# Mutations in a minibinder against a Bacillota ferredoxin

The target was a ferredoxin from Bacillota.

Target sequence: MNATLMAPSTQYQACIDACNKCAQLCQECFRMCLLEADVKAREHCIMDLVDCAEICSTAACAMSRRSFHVNELCSSCATICDECASQCSKFPQEHCKMCADACRQCANECRKMDNMV

Starting binder: GPSEAEVEDLRERLEVIAKIFYEPAGRPRDMVMRMVDSIAEIYRRGEATEEEALLVLFNELLRLYKAGSTEALTLEQLAEAVRRYKRAVAAAES

In silico complex, binder last:
Amino acid sequence: MNATLMAPSTQYQACIDACNKCAQLCQECFRMCLLEADVKAREHCIMDLVDCAEICSTAACAMSRRSFHVNELCSSCATICDECASQCSKFPQEHCKMCADACRQCANECRKMDNMV
Amino acid sequence: GPSEAEVEDLRERLEVIAKIFYEPAGRPRDMVMRMVDSIAEIYRRGEATEEEALLVLFNELLRLYKAGSTEALTLEQLAEAVRRYKRAVAAAES
Repeated sequence: MNATLMAPSTQYQACIDACNKCAQLCQECFRMCLLEADVKAREHCIMDLVDCAEICSTAACAMSRRSFHVNELCSSCATICDECASQCSKFPQEHCKMCADACRQCANECRKMDNMV
Repeated sequence: GPSEAEVEDLRERLEVIAKIFYEPAGRPRDMVMRMVDSIAEIYRRGEATEEEALLVLFNELLRLYKAGSTEALTLEQLAEAVRRYKRAVAAAES
């Protein structure tokens, strides 16, 4: 792919990358949380992981095609990622810590997109 | 085969998945719970691991949701979905 012809803005690419990584880690964490002994205590976290993976993938797609709704989708993505990170932070496993860190990074990148006019 | 305690433990996890699809007013609860009952029976028969039962239930409910279908898969359809999942995992690992 020709970098000049196909490259998104530098700012979009960082957010796209953070969203894609977050979506992957949320799906992996979803799978592992379902197998934890305390699964019933994780219901809110598990629901957030599903939603977070979905909104992150949607936001990455919207940024990639330069949708007119990037700001709205990134705003929603940041909110959901913040809650997902908060939920994951309640649990001590490495997959929860990694997912929480990825969600925080994604929310930070998404807020940069929302602040762009 | 799995013990009664193991089946009950799996059922608790299956019900977490079920809530994703009916609590937000997505699908009728009875349709979702029929699929829970069927996948739990496949597990009881030793035809799926715990992880296979959980992930196949989630994937098939998601597929039905996206298709707008309100009809549950039968036990045999779910058993076939488990077999397809096993083949896909085996192919990826070879």

Every structure and every effect on binding described here came from computation, not from experiment.

## Step 1: R13E

The R13E variant's affinity was estimated to be far lower than that of the starting design, the first template. In binder helix 1, R13 had hydrogen-bonded to the backbone of target L34 and E36 and rested against V39. The variant could not be placed reliably, but a shorter, acidic side chain presumably could not replace arginine as a hydrogen-bond donor.

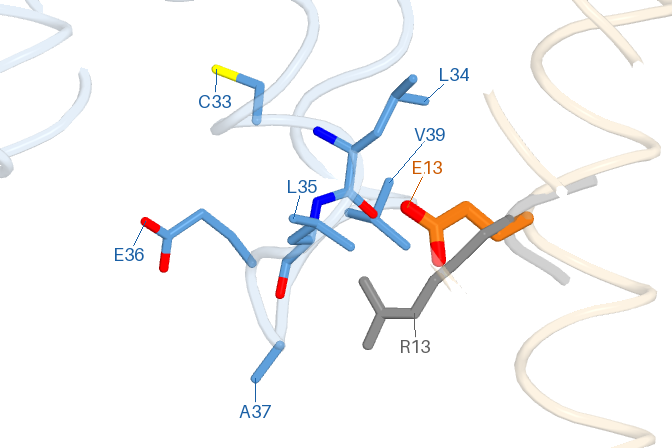
R13E laid onto the template's pose near target L34, E36 and V39, with the old side chain gray, the new one orange and target residues blue. Each close-up shows one of several predicted models, with close polar atoms joined by dashes; the text follows the consensus of the predictions, so the two can differ.

## Step 2: R13E/E50D

Under R13E/E50D, predicted affinity moved sharply downward. Binder E50, in helix 3, had only grazed target L35, and again no dependable pose emerged. R13E alone had been enough for a large loss, so the pair revealed little about E50D.

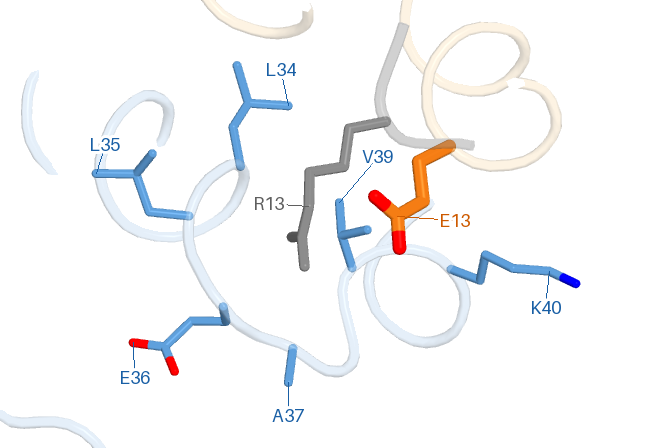
R13E beside target L34, E36 and V39.

## Step 3: E12I

Judged against the template, the E12I variant's modelled hold was firmer. Both side chains lay against target K40 from binder helix 1. Isoleucine may have suited the hydrocarbon stem of that lysine better, although the unchanged contact did not establish this. E12I entered the template.

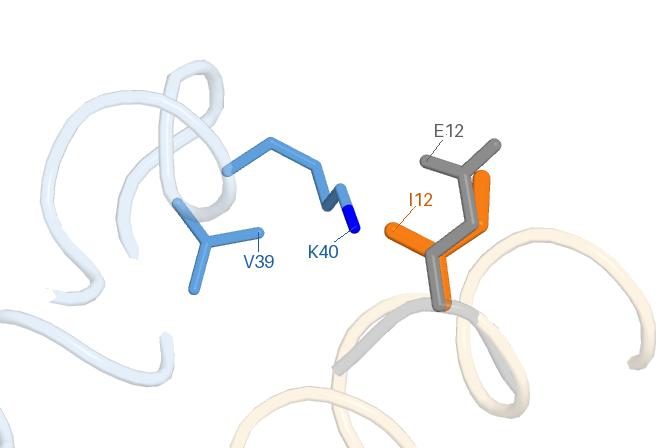
E12I beside target V39 and K40.

## Step 4: A25R/L55M

Under A25R/L55M, computed binding was far better. In binder helix 1, A25 had lacked a stable partner, whereas R25 formed a salt bridge with target D51. In helix 3, M55 lay against target R31 as leucine had, and elsewhere binder I20 gained contact with target F30. The new charge pair was a plausible contributor, but neither mutation was tested alone. Both were carried forward.

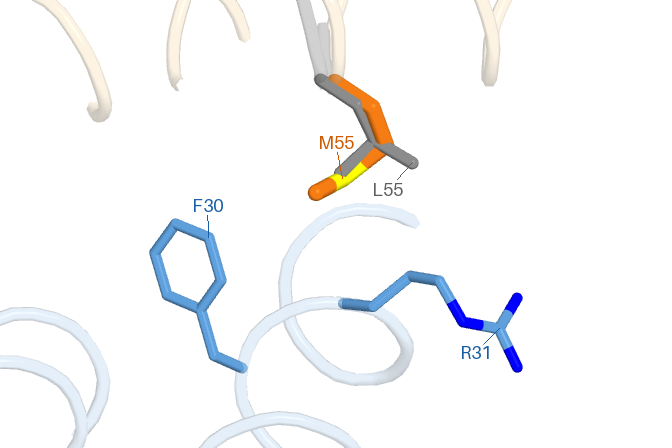
L55M beside target F30 and R31.

## Step 5: V16N/K66R

Applied to the template, V16N/K66R was predicted to disfavor binding strongly. Binder V16 had nestled against target E43 and I46, while binder K66 had scarcely reached target E54. A polar amide may have been a poor neighbor for the target's isoleucine, but without a trustworthy pose this remained conjecture. The template was kept.

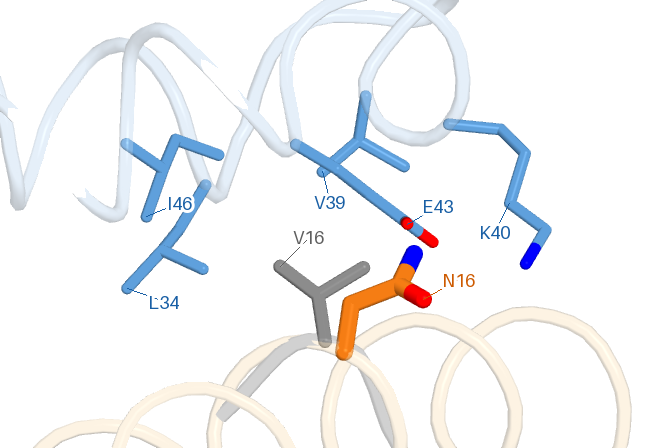
V16N laid onto the template's pose near target E43 and I46.

## Step 6: E23F/F58M

With E23F/F58M, predicted affinity fell steeply. In binder helix 3, F58 had spanned target F30 and V50, whereas M58 reached only F30. Binder position 23 gave up a faint contact with target M47, and binder E50 no longer leaned on target L35. A broad ring probably covered the nonpolar patch better than a flexible chain, though E23F may have shared the blame.

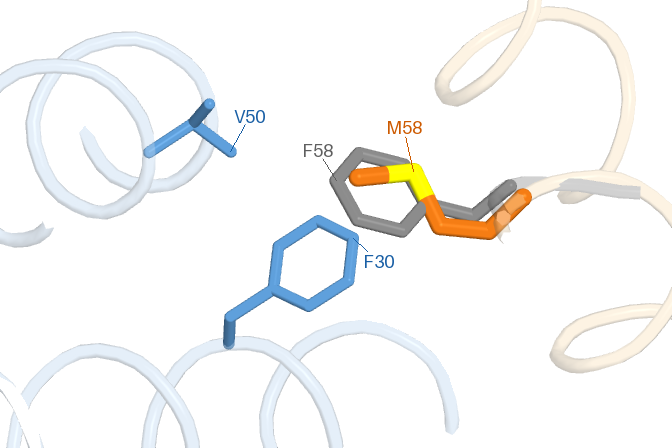
F58M beside target F30 and V50.

## Step 7: I20Y/K66D

The I20Y/K66D variant's affinity was estimated to be far below the template's. Binder position 20, in helix 1, left target F30 for M47 and V50, and the tyrosine hydrogen-bonded to target D51. Binder position 66 lost its glancing contact with target E54. Either a poorly fitting ring or an added negative charge on the side facing the target's acids could have outweighed the new contacts.

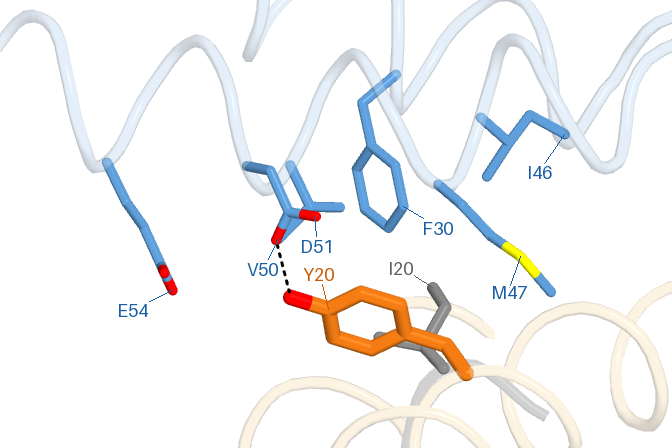
I20Y among target F30, M47, V50 and D51.

## Step 8: E50H/L54F

Under E50H/L54F, modelled affinity dropped a long way. In binder helix 3, F54 pressed against target L34 and L35, which leucine had only brushed, while H50 kept little of the glutamate's contact with target L35. This exchange of contacts did not readily explain so large a loss.

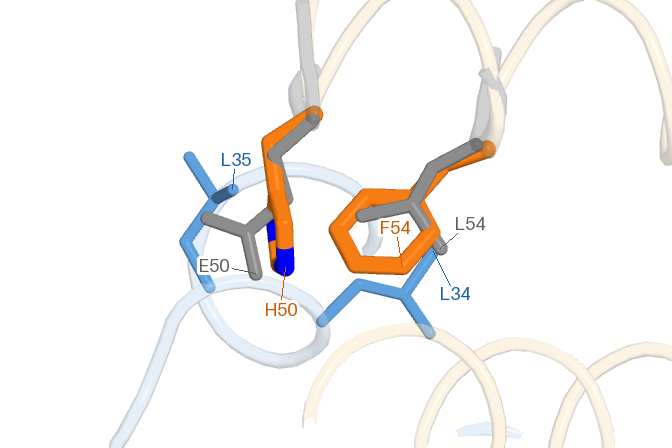
L54F and E50H beside target L34 and L35.

## Step 9: E50D/L54F

Against the template, the E50D/L54F variant's predicted hold was much looser. Binder F54 again met target L34 and L35, but binder D50 lost target L35 and binder M55 lost target R31. Since this step and the previous one shared L54F, the ring may have disturbed the seating of helix 3, although both also altered position 50.

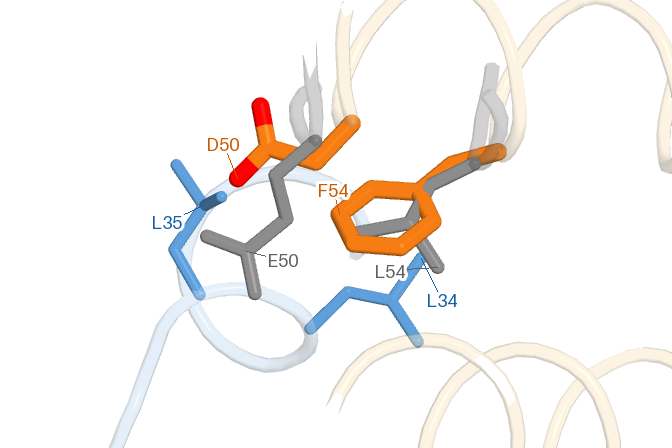
L54F and E50D beside target L34 and L35.

## Step 10: E51A/F58N

Under E51A/F58N, computed binding was far worse. Binder E51 had formed a salt bridge with target R31, whereas alanine merely skimmed R31 and L35. Binder N58 retained target F30 but lost V50. Helix 3 thus gave up both a charge pair and nonpolar coverage, and a new contact between binder V16 and target L34 apparently did not compensate.

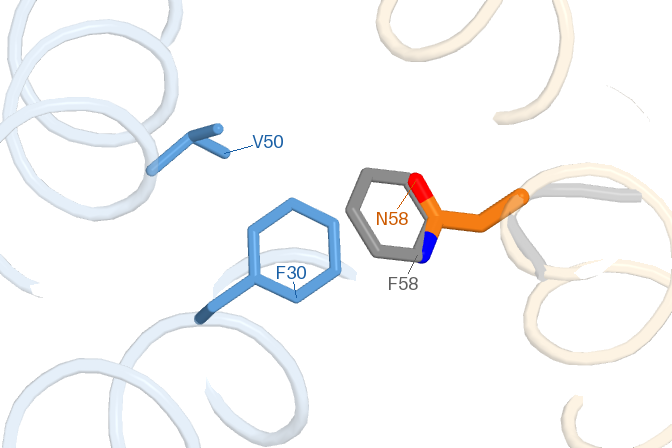
F58N beside target F30 and V50.

## Step 11: E51R/L54E

E51R/L54E heavily disfavored binding in the model, and the variant's placement was uncertain. The binder's acidic partner for target R31 had become another arginine, and a charge had replaced the leucine bordering target L34 and L35. Repulsion and a polarity mismatch were both reasonable suspects.

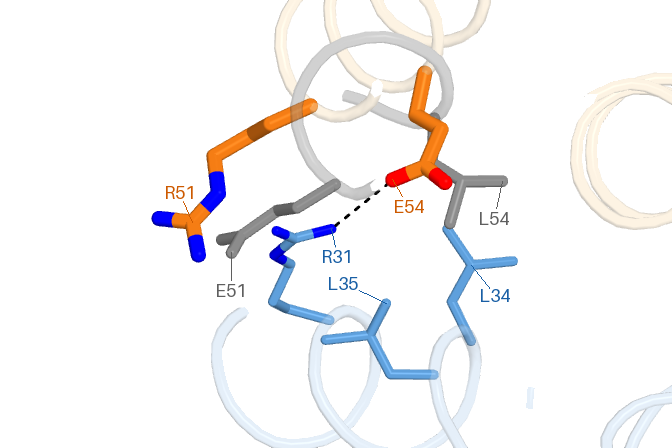
E51R and L54E near target R31, L34 and L35.

## Step 12: R13L/I20L

With R13L/I20L, expected affinity fell greatly, and no reliable complex was obtained. A leucine side chain at binder position 13 could not donate the hydrogen bonds that arginine had made to the backbone of target L34 and E36. This agreed with step 1, although reshaping binder I20 beside target F30 may also have mattered.

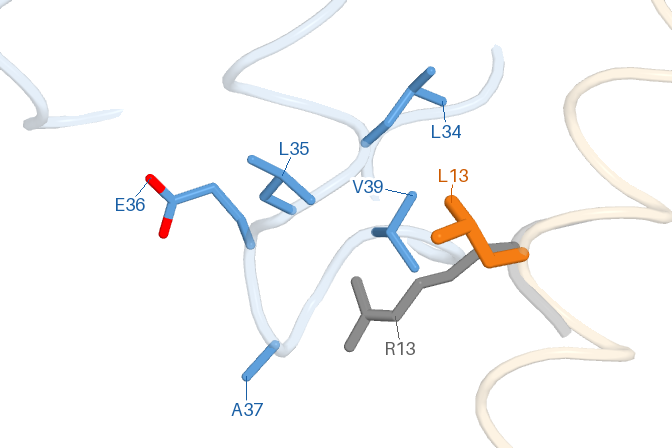
R13L beside target L34, E36 and V39.

## Step 13: S38A

The S38A variant's affinity was estimated to be close to the template's. Neither side chain at this position in binder helix 2 engaged the target consistently, which probably made the hydroxyl dispensable. The mutation was not retained.

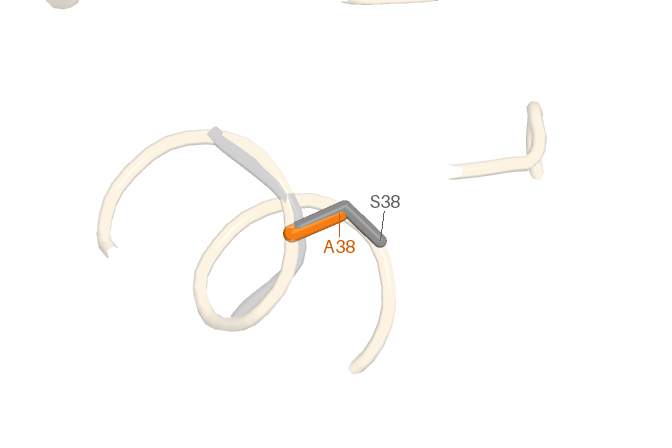
S38A, with no target residue near enough to be drawn.

## Step 14: I20W/E23R

Under I20W/E23R, predicted affinity moved steeply downward. Like tyrosine, binder W20 settled on target M47 and V50 instead of F30, while binder R23 lacked the glutamate's marginal contact with target M47. Position 20 seemed ill suited to a large ring, though neither aromatic residue was tried by itself.

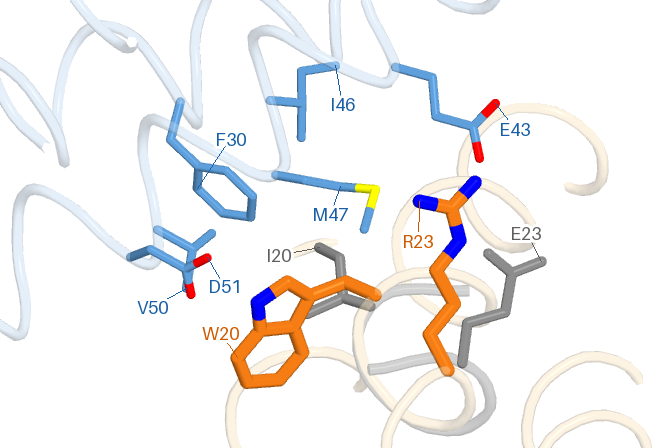
I20W and E23R near target F30, M47 and V50.

## Step 15: R34K

Judged against the template, the R34K variant's computed hold was neither firmer nor looser. This exchange in binder helix 2 preserved the charge, and neither residue made lasting contact with the target. The template remained as it had been since step 4.

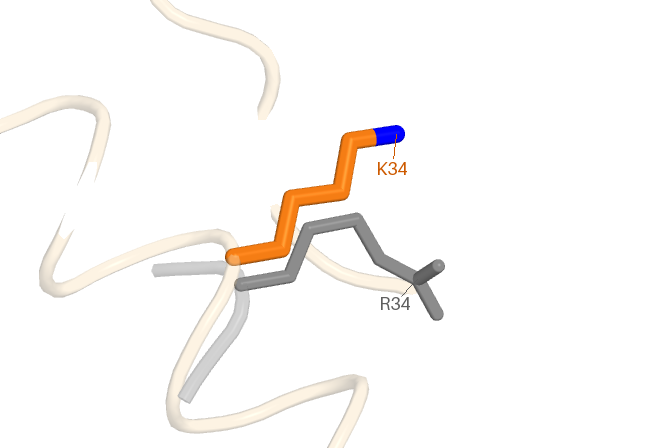
R34K, with no target residue within drawing distance.

## Step 16: I20V/L54S

Under I20V/L54S, modelled binding was much worse. Binder V20 touched target V50 in place of F30, and binder S54 lost the leucine's light contact with target L34 and L35. Both mutations removed nonpolar surface, so poorer filling of the interface was a possible cause.

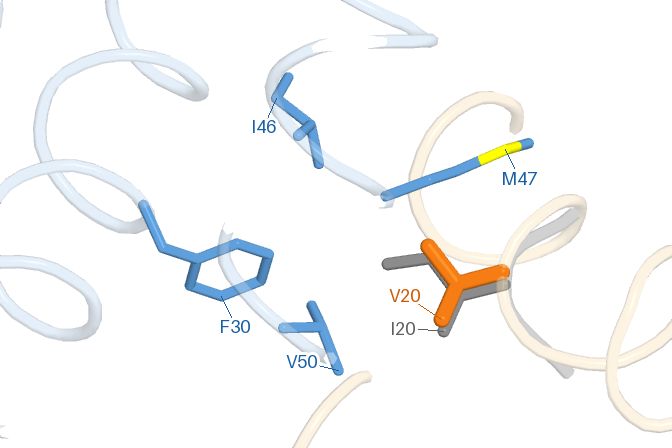
I20V near target F30 and V50.

## Step 17: E50K/L62M

Applied to the template, E50K/L62M was predicted to favor binding. In binder helix 3, K50 gave up contact with target L35, while M62 just reached target V50 and E54, where leucine had had no regular partner. Binder K19 no longer sat near the like-charged target K40, but the same relief had accompanied several large losses. The contacts therefore offered no clear explanation. Both mutations joined the template.

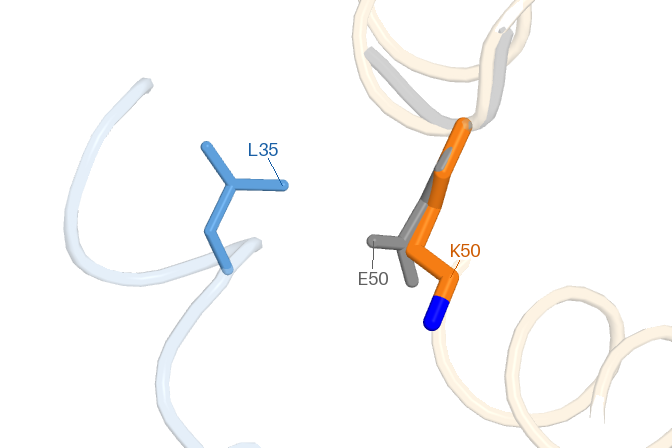
E50K near target L35.

## Step 18: E51V/M55Y

With E51V/M55Y, predicted affinity fell below that of the new template. Binder V51 lost both the salt bridge to target R31 and the contact with target L35. Binder Y55 stayed against target R31 and added a hydrogen bond to it, and binder P24 met target M47. These gains may have been too little to replace the charge pair.

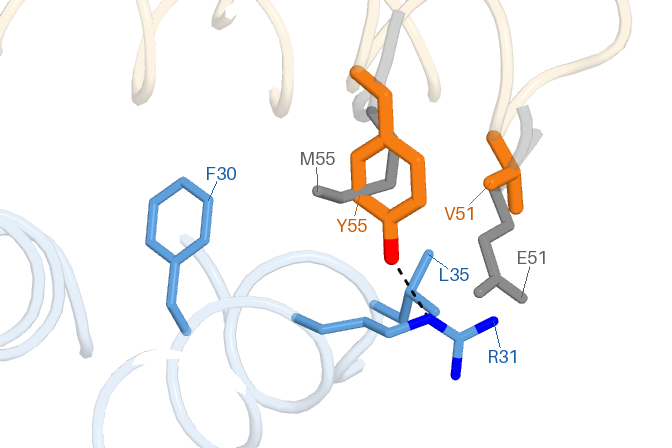
M55Y and E51V near target F30, R31 and L35.

## Step 19: I20M/L54Y

The I20M/L54Y variant's affinity was estimated to be far lower than the template's. Binder M20 kept target F30 and added I46, M47 and V50. Binder Y54 lay against target L34 and L35 and hydrogen-bonded to the backbone of R31 and L35, while binder M55 gained target F30. These richer contacts did not account for the loss.

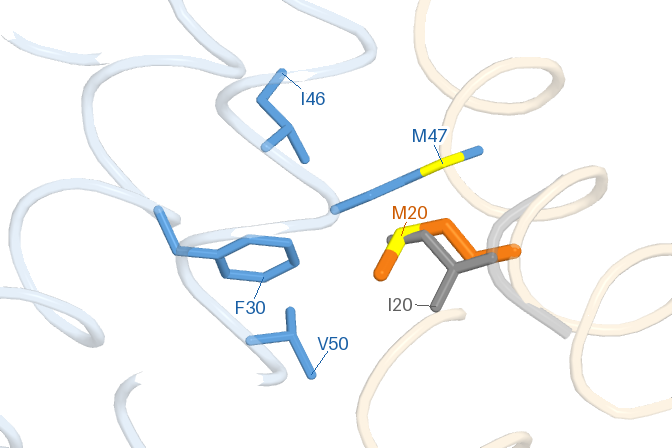
I20M among target F30, I46, M47 and V50.

## The final template and the target's preferences

The best design was the template from step 17, carrying E12I/A25R/E50K/L55M/L62M. Its interface was modelled with confidence, and it was predicted to bind far better than the starting design.

Final binder: GPSEAEVEDLRIRLEVIAKIFYEPRGRPRDMVMRMVDSIAEIYRRGEATKEEALMVLFNELMRLYKAGSTEALTLEQLAEAVRRYKRAVAAAES

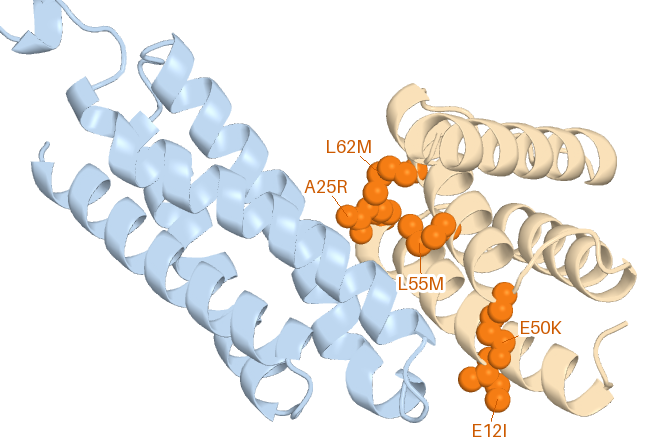
The final complex, with the target pale blue, the binder pale orange and side chains that differ from the start as orange spheres.

The predictions favored a nonpolar center flanked by complementary charges. At the center, binder V16 met target E43 and I46, I17 met target L34, I20 met target F30, and the ring of F58 spanned target F30 and V50. Around it, binder K19 paired with target E43, R25 with target D51 and E54, and E51 with target R31.

The clearest evidence came from single mutations. These favored arginine at binder position 13, where it hydrogen-bonded to the target backbone, and isoleucine over glutamate at position 12, beside target K40. Binder R25 with M55, and K50 with M62, were supported only as pairs, while two mild changes in helix 2 made no appreciable difference.

The predictions argued against removing the arginine at binder position 13, the acid at 51 or the ring at 58, and against a polar residue at 16. They also favored keeping I20 and L54, since variants with larger or smaller side chains there all fared much worse, even when they added contacts. Apart from the one for position 13, these cautions rested on paired mutations.